# Side-chain swaps in a minibinder against a bacterial PHP-domain protein

Target sequence: MSVLDLHIHTTISGDSLITPEVLFREAKKAGLDGVCITEHGFEKSRIAADLSREYGFPFFAGMEASTELGDILVFGIDSYPRTISRARELKEFVEKGGGVLVAAHPFRSNFNRSSSTPAASDIALNHKYQLLRLVDAMEVINGWSSEAEVVHCQKVSEELSLNGTGGSDAHIPVQVGCCVTIFENVIRSEEDLVAELKRGRFRAEDRRLPEQKGSLNWFCQA

Starting binder, 86 residues: GWLNLSDQLALVLIHPDLVDLMKKVGIGISDYRRRFAAAKTDKEKIDVLDDMLDELEEFFEENPDFDGDDIEFSEELRKVVERLAQ

The predicted pose of the binder on its target:
């Protein structure tokens, strides 16, 4: 069994307060067996192998790619052509390289402000379902998700028979490990991670305190 | 609290709801983030956030039929920044 946080940003992306050293400390404090660094470019995440050697702890390299259908976490390939921004092209490239795709926070924008009902146009909702048909798994628990969004994502996961991951999307230290994916098998390599994501032998777990479950107010409760 | 004031102010700029709003209205967030990173004091950081909110509010004044939930989010964000500035 391995407990991983699959979705983390560091200061290398420029939009996170988490340094690599802080990431290691928070991952250990959270009881994680490993973490995935998913910067906005794969070249930015490539430090994972060096960090693994430095800390004696599993850091895996991934990427959070932006597409016309939404954001996608990608694992299990060495590089991307920087010109790929279309979801179907990304899927084809990643599958050819033996990688795996996870739809990142696919309904986050529909539930951002305590709404229990998606406030999406027919076009935006259609794009989300197109995305979910292209990926190997979907993120059902994201560190920025409201409780209503999590419930909706889990319902869609069951409806589509699409396995659900957890990831913190951490940008501040306290978020590391707040949402996790629990694998039945031990994950020792990116190859293991890809294989188990494709097999679906995992579950998402929400470890956030109730007040941390989406809304503008949680990060200002000092 | 989990964060010092400087980090709480930074969270405003990285909040995914704000990022999504800025994309929707066509306002670039990168320049505000660069100015924020260069700021030396909490007051300078607050000034960057105030300028960003001023631009959003100008957009909503020019686009009064814009999504009411987005306008409300911007108003709530202004209140958060004002609270942090006191």
């Amino acid at each position: 069994m391995s407990v991983l946080d699959l979705h983390i940003h560091t200061t290398i992306s420029g939009d996170s307060l988490i340094t690599p050293e802080v990431l290691f400390r928070e991952a250990k404090k959270a009881g994680l067996d490993g973490v995935c660094i998913t910067e906005h470019g794969f070249e930015k995440s490539r430090i994972a192998a060096d960090l693994s050697r430095e800390y004696g702890f599993p850091f895996f390299a991934g990427m959070e790619a932006s597409t016309e259908l939404g954001d996608i976490l990608v694992f299990g390939i060495d590089s991307y052509p920087r010109t790929i921004s279309r979801a179907r092209e990304l899927k084809e490239f990643v599958e050819k390289g033996g990688g795996v795709l996870v739809a990142a926070h696919p309904f986050r924008s529909n539930f951002n402000r305590s709404s229990s009902t998606p406030a999406a146009s027919d076009i935006a909702l259609n794009h989300k379902y197109q995305l979910l048909r292209l990926v190997d798994a979907m993120e059902v628990i994201n560190g920025w998700s409201s409780e209503a969004e999590v419930v909706h994502c889990q319902k869609v996961s069951e409806e589509l028979s699409l396995n659900g991951t957890g990831g913190s999307d951490a940008h501040i230290p306290v978020q590391v490990g707040c949402c996790v994916t629990i694998f039945e098998n031990v994950i020792r390599s990116e190859e293991d991670l890809v294989a188990e994501l494709k097999r679906g032998r995992f579950r998402a777990e929400d470890r956030r305190l109730p007040e941390q479950k989406g809304s503008l107010n949680w990060f200002c409760q000092a | 609290g989990w964060l010092n004031l400087s980090d709480q102010l930074a969270l405003v700029l990285i909040h995914p709801d704000l990022v999504d709003l800025m994309k929707k209205v066509g306002i670039g967030i990168s320049d505000y983030r660069r100015r924020f990173a260069a700021a030396k004091t909490d007051k300078e950081k607050i000034d960057v956030l105030d300028d960003m909110l001023d631009e959003l509010e100008e957009f909503f004044e020019e686009n009064p039929d814009f999504d009411g939930d987005d306008i409300e989010f911007s108003e709530e964000l202004r209140k958060v920044v004002e609270r942090l500035a006191q």

The target was a bacterial polymerase/histidinol phosphatase (PHP) N-terminal domain-containing protein, possibly one domain of it. The site consisted mostly of loops. It included the target's hydrophobic Leu17, Trp144, Ile172, Leu216, Trp218 and Phe219, along with its charged Asp15 and Arg108. All structures and binding effects here are model predictions, and experiments might show otherwise.

Each mutant was built on and compared with the reference, the best design up to that point. Residues belong to the binder unless identified as the target's.

## Helix 1 and the adjoining loops

The first mutant combined Leu11 to Ile with His15 to Tyr. Leu11, in helix 1, lay against the target's Ile172 and Phe219, and the loop residue His15 also met that Phe219. The mutant was predicted to grip about as tightly as the starting design, which remained the reference. Ile11 kept the same partners. Tyr15 added the target's Trp144, Ser215 and Leu216, hydrogen-bonding to the serine's backbone, without net benefit.

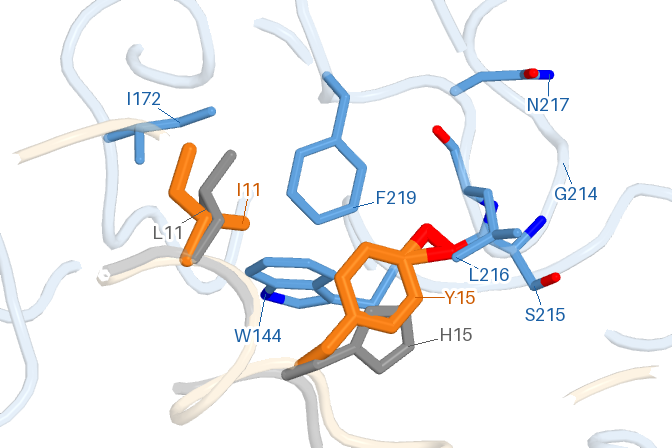
Leu11 to Ile and His15 to Tyr near the target's Trp144, Ile172, Ser215 and Phe219, with old side chains gray, new ones orange and target residues blue. These views use one predicted model apiece and draw its polar contacts as dashes; the discussion ignores those that don't recur across predictions.

Ala10 to Leu and Leu11 to Glu altered neighbours that had touched the target's Leu17 and its Ile172 and Phe219, respectively. Together they worsened predicted binding. The mutant could not be placed reliably, so its contacts were unknown, but burying a carboxylate among hydrophobic side chains was a plausible cost.

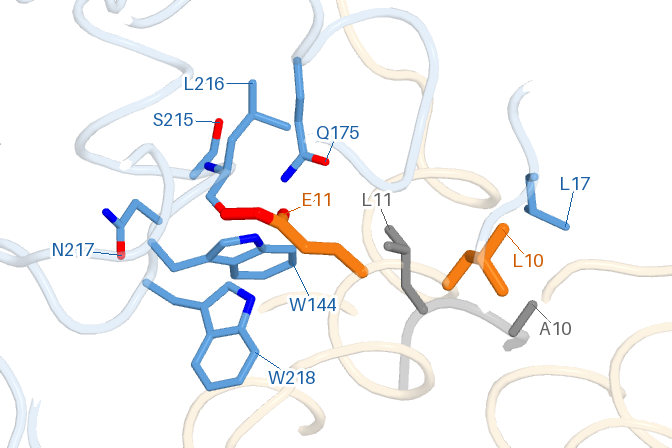
Ala10 to Leu and Leu11 to Glu near the target's Leu17, Trp144 and Trp218.

Trp2 to Asp was paired with Val80 to Met. Trp2, in the N-terminal loop, rested on the target's Val174 and Trp218, while Val80 in helix 5 had no consistent partner. Computed affinity stayed level. Asp2 only grazed the target's Gln221 and Ala222, and Met80 reached its Phe219, so a loss and a gain may have cancelled.

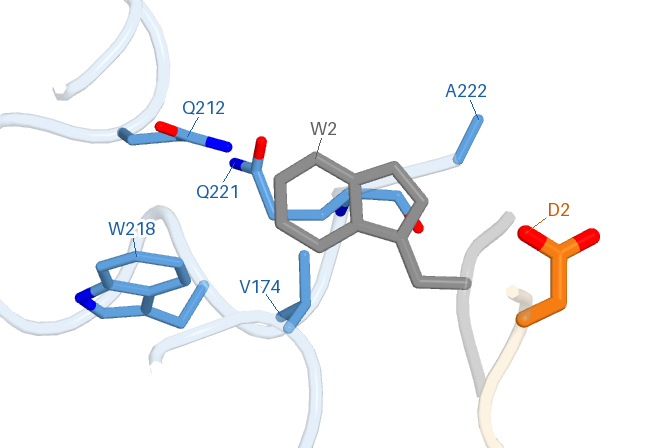
Trp2 to Asp near the target's Val174, Trp218, Gln221 and Ala222.

Val12 to Leu and Asp20 to Asn changed a helix 1 contact with the target's Phe219 and a faint helix 2 contact with its Arg108. Binding was predicted to deteriorate, and no dependable pose emerged. Crowding at position 12 or loss of charge near the arginine could have been responsible.

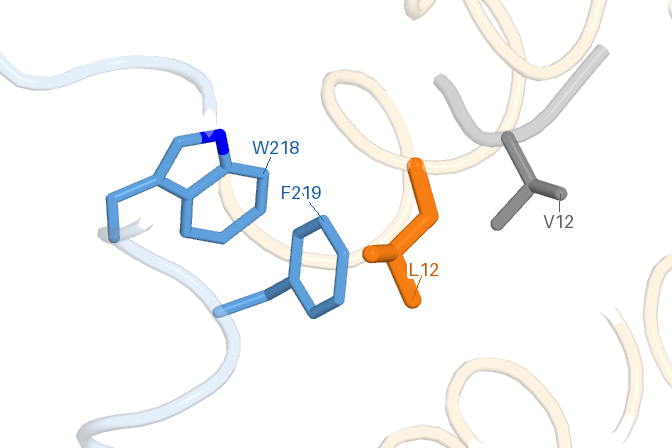
Val12 to Leu beside the target's Trp218 and Phe219.

## Helix 5 and the hydrophobic patch

Phe73 to Tyr and Arg83 to Lys both lay in helix 5, where Phe73 leaned on the target's Leu216 and Arg83 brushed its Cys220. The modelled grip was about as tight as the reference's. Both conservative swaps preserved these contacts, although Trp2 lost the target's Val174.

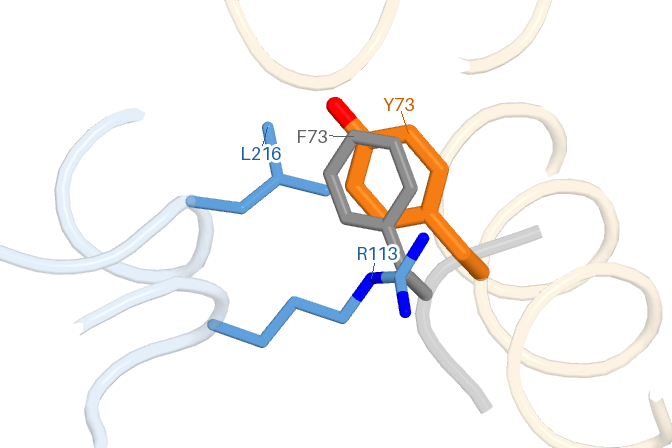
Phe73 to Tyr near the target's Arg113 and Leu216.

Leu11 to Met, at the contact with the target's Ile172 and Phe219, came with Arg83 to Thr, at the marginal contact with its Cys220. The pair left predicted binding essentially unchanged. Met11 additionally reached the target's Trp144 and Trp218, while Thr83 made no lasting contact. A flexible hydrophobic chain appeared to be an adequate substitute for leucine.

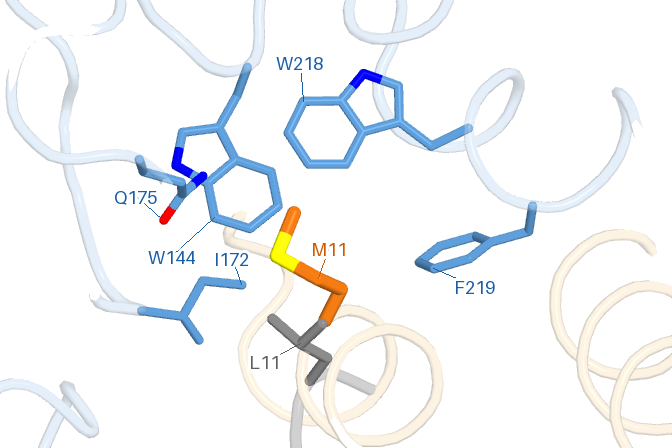
Leu11 to Met among the target's Trp144, Ile172, Trp218 and Phe219.

Ile71 to Glu and Val80 to Ile changed helix 5 residues that had not consistently touched the target. Predicted affinity rose sharply, and this mutant became the reference. Glu71 stayed out of contact, but Ile80 settled against the target's Leu216 and Phe219. Elsewhere, Asp17 formed a salt bridge with the target's Arg108, Ile14 reached its Ser16 and Glu76 its Leu216. Isoleucine's extra carbon may have filled a gap, though the two swaps were not separated.

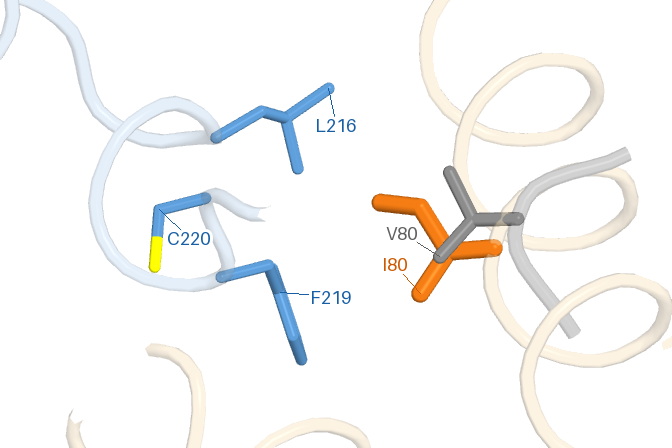
Val80 to Ile near the target's Leu216, Phe219 and Cys220.

Leu11 to Lys was combined with Asp69 to Asn. Leu11 still sat on the target's Ile172 and Phe219, and Asp69 in helix 5 skimmed its Arg113. Modelled binding deteriorated greatly. Lys11 kept leucine's partners and hydrogen-bonded to the backbone of the target's Trp218, and Asn69 bonded to its Asn112. However, Asp7 lost the target's Leu17 and Ile14 its Ser16. The new bonds probably could not repay the cost of a charge in a hydrophobic patch.

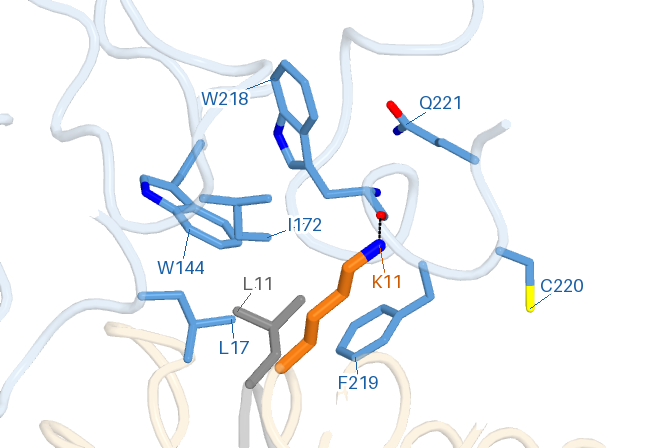
Leu11 to Lys near the target's Ile172, Trp218 and Phe219.

Val19 to Thr changed a helix 2 residue with no regular partner, while Ile80 to Val shortened the side chain on the target's Leu216 and Phe219. The mutant was predicted to grip far more loosely. Thr19 remained out of contact, Val80 traded the target's Leu216 for its Trp218, and the binder shifted, pulling Ile14 off the target's Asp15 and Ser16. This supported a role for Ile80, although Thr19 might also have disturbed the fold.

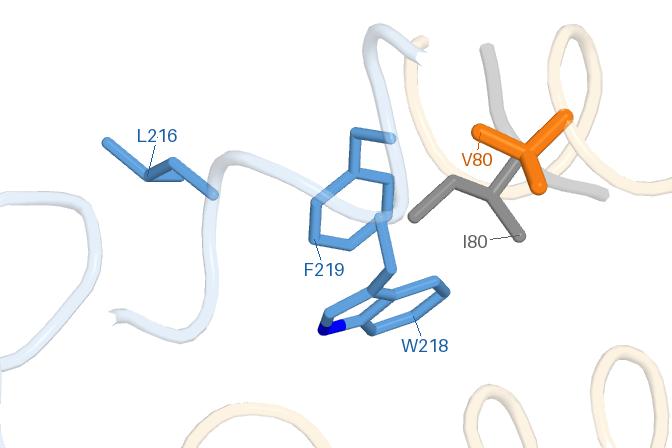
Ile80 to Val near the target's Leu216, Trp218 and Phe219.

## Position 11 and nearby polar contacts

Leu11 to Val shrank the residue facing the target's Ile172 and Phe219. It came with Asp17 to Ile, where the aspartate had bridged to the target's Arg108 and hydrogen-bonded to its Ser215. Predicted binding was about the same, and the reference stood. Val11 kept its partners and Ile17 met the target's Asn112 in a shifted pose. His15 lost the target's Ser215 and Phe219, perhaps offset by new contacts, including a salt bridge from Asp69 to its Arg113.

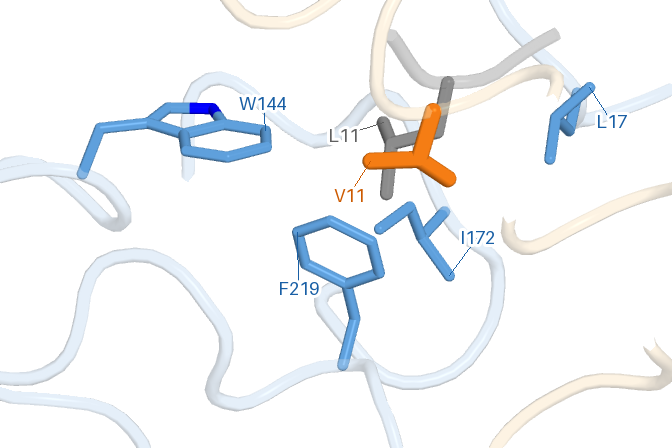
Leu11 to Val near the target's Ile172 and Phe219.

Leu11 to Phe and Glu76 to Tyr introduced rings where leucine had met the target's Ile172 and Phe219, and glutamate its Leu216. Computed affinity fell steeply, and the binder's position became uncertain. Either ring may have been too bulky for its space.

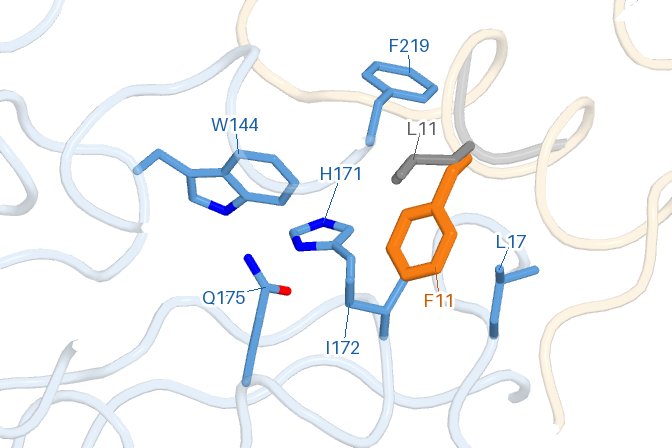
Leu11 to Phe, laid onto the reference pose, near the target's Trp144, Ile172 and Phe219.

Leu11 to Asp, at the same hydrophobic contact, accompanied Asp69 to Pro, which had lightly touched the target's Arg113. Binding was expected to deteriorate severely, and no reliable complex was obtained. This fitted the results with Glu and Lys at position 11, though proline could also have distorted helix 5.

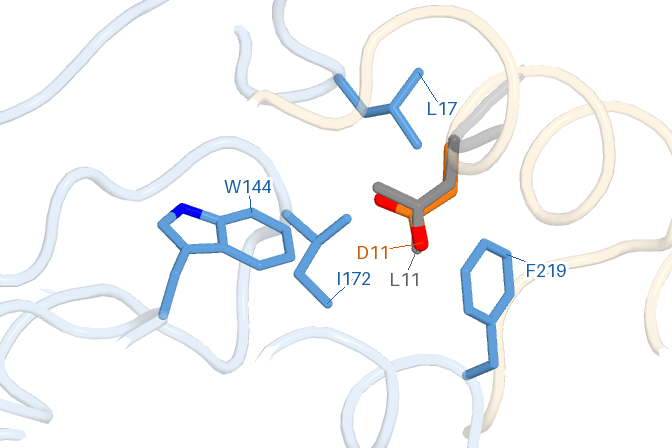
Leu11 to Asp, laid onto the reference pose, near the target's Ile172 and Phe219.

## Contacts along helices 1 and 5

Asp7 to Glu and Ala10 to Glu both faced the target's Leu17, which Asp7 contacted and Ala10 now scarcely reached. The mutant was predicted to grip more tightly and became the reference. Both glutamates lay against that leucine, and Leu11 gained the target's Trp218. Their methylene groups probably covered the leucine while leaving the charges in water.

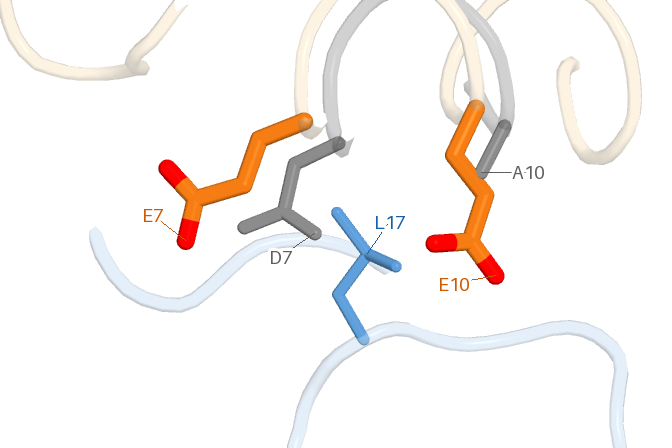
Asp7 to Glu and Ala10 to Glu beside the target's Leu17.

Gln8 to Asn was paired with Leu77 to Met. Gln8 rested on the target's Cys220 and hydrogen-bonded to its backbone, while Leu77 only skirted its Leu216. The pair improved predicted binding and was carried forward. Asn8 retained the hydrogen bond, Met77 reached the target's Phe219, and Asp17 gained its Asn112. Better coverage of the phenylalanine was a plausible reason, but neither swap was tested alone.

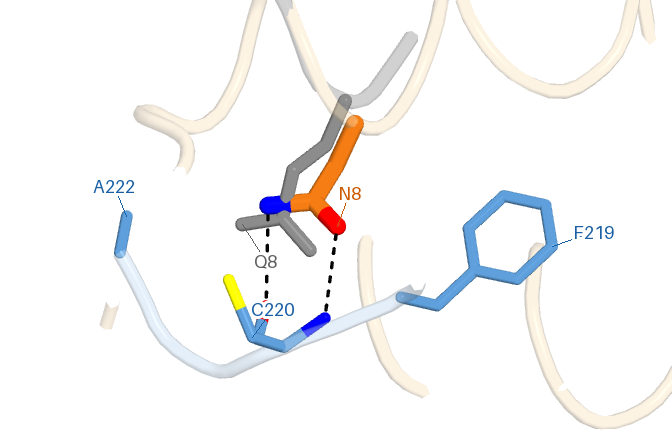
Gln8 to Asn near the target's Phe219, Cys220 and Ala222.

## The interface margins and the His15 loop

Leu5 to Met and Pro16 to Val replaced a glancing contact with the target's Ala222 and a helix 2 proline lying on its Arg108 and Trp144. Predicted affinity fell sharply, with no trustworthy pose. Proline's rigid ring may have held this part of the binder in shape, although a contribution from Met5 could not be excluded.

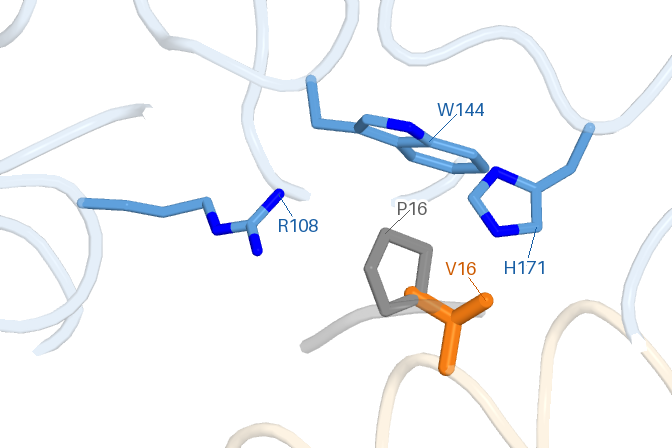
Pro16 to Val near the target's Arg108, Trp144 and His171.

Phe73 to Arg came with Glu76 to Ile. Phe73 spanned the target's Arg113 and Leu216, and Glu76 now only brushed that leucine. Modelled binding deteriorated greatly. Arg73 kept only the target's Arg113, Ile76 had no stable partner, and the binder moved, breaking Trp2's hydrogen bond to the backbone of the target's Trp218. Lost hydrophobic cover and repulsion between the arginines were likely contributors.

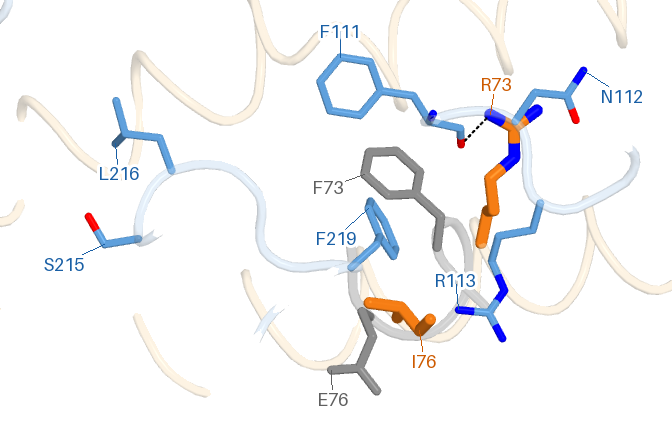
Phe73 to Arg and Glu76 to Ile near the target's Arg113, Leu216 and Phe219.

Leu3 to Met and Leu5 to Arg changed a loop residue on the target's Ile172 and Cys220 and a helix 1 residue grazing its Ala222. The predicted grip roughly matched the reference's, and the swaps were not kept. Both new residues retained these contacts, suggesting that methionine could stand in at position 3 and that position 5 was peripheral.

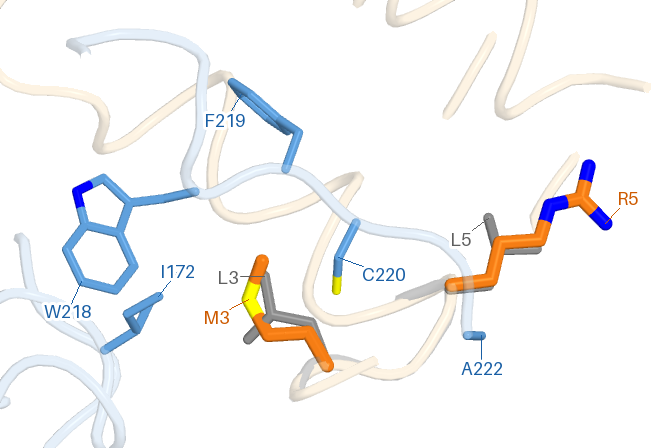
Leu3 to Met and Leu5 to Arg near the target's Ile172, Cys220 and Ala222.

Leu11 to Ile was combined with His15 to Trp. Leu11 now lay on the target's Trp218 and Phe219, while His15 touched its Trp144 and Phe219 and hydrogen-bonded to its Ser215. The pair greatly worsened predicted binding. The binder shifted, Ile11 lost regular contact, and Trp15 bonded to the target's Asp15 instead. Because Ile11 and Tyr15 had been tolerated together on the starting design, the larger indole was the likelier cause.

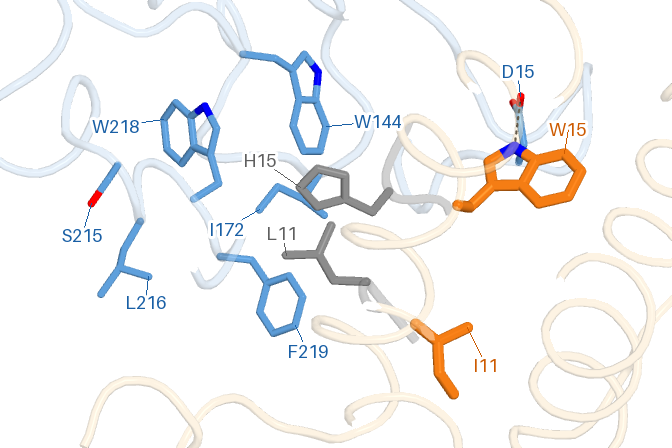
Leu11 to Ile and His15 to Trp near the target's Asp15, Trp144, Ser215 and Phe219.

## What the target wants from a binder

The best design carried Asp7 to Glu, Gln8 to Asn, Ala10 to Glu, Ile71 to Glu, Leu77 to Met and Val80 to Ile. Its interface was modelled with confidence, and its predicted binding was far better than the starting design's.

Final sequence: GWLNLSENLELVLIHPDLVDLMKKVGIGISDYRRRFAAAKTDKEKIDVLDDMLDELEEFFEENPDFDGDDEEFSEEMRKIVERLAQ

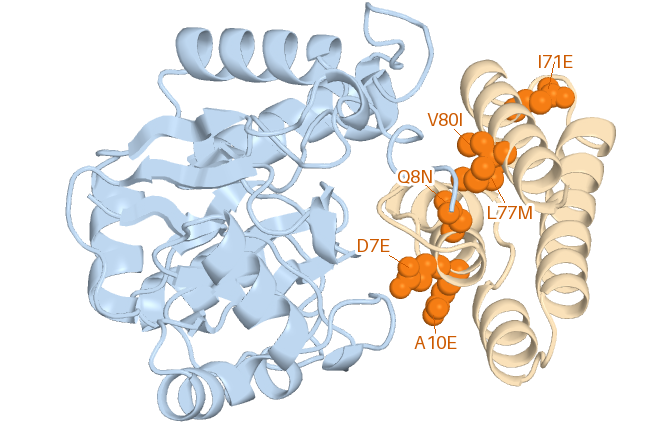
The final complex, with the target pale blue, the binder pale orange and side chains differing from the start as orange spheres.

The predictions favored hydrophobic cover over the target's Leu216, Trp218 and Phe219, supplied by Leu11, Val12, Met77, Ile80 and an aromatic ring at position 73. Trp2 and Leu3 extended that surface, and Asn8 bonded to the backbone of the target's Cys220. Glutamates at positions 7 and 10 suited the target's Leu17, alongside Ile14. His15 and Pro16 fitted against its Trp144, while Asp17 and Asp20 paired with its Arg108 and Asp70 with its Arg113.

With the caveat that every swap was tested in a pair, the predictions favored a medium-sized, nonaromatic hydrophobic residue at position 11. They argued against charge or phenylalanine there, and against Leu12, Trp15, Val16, Arg73 or a return to Val80.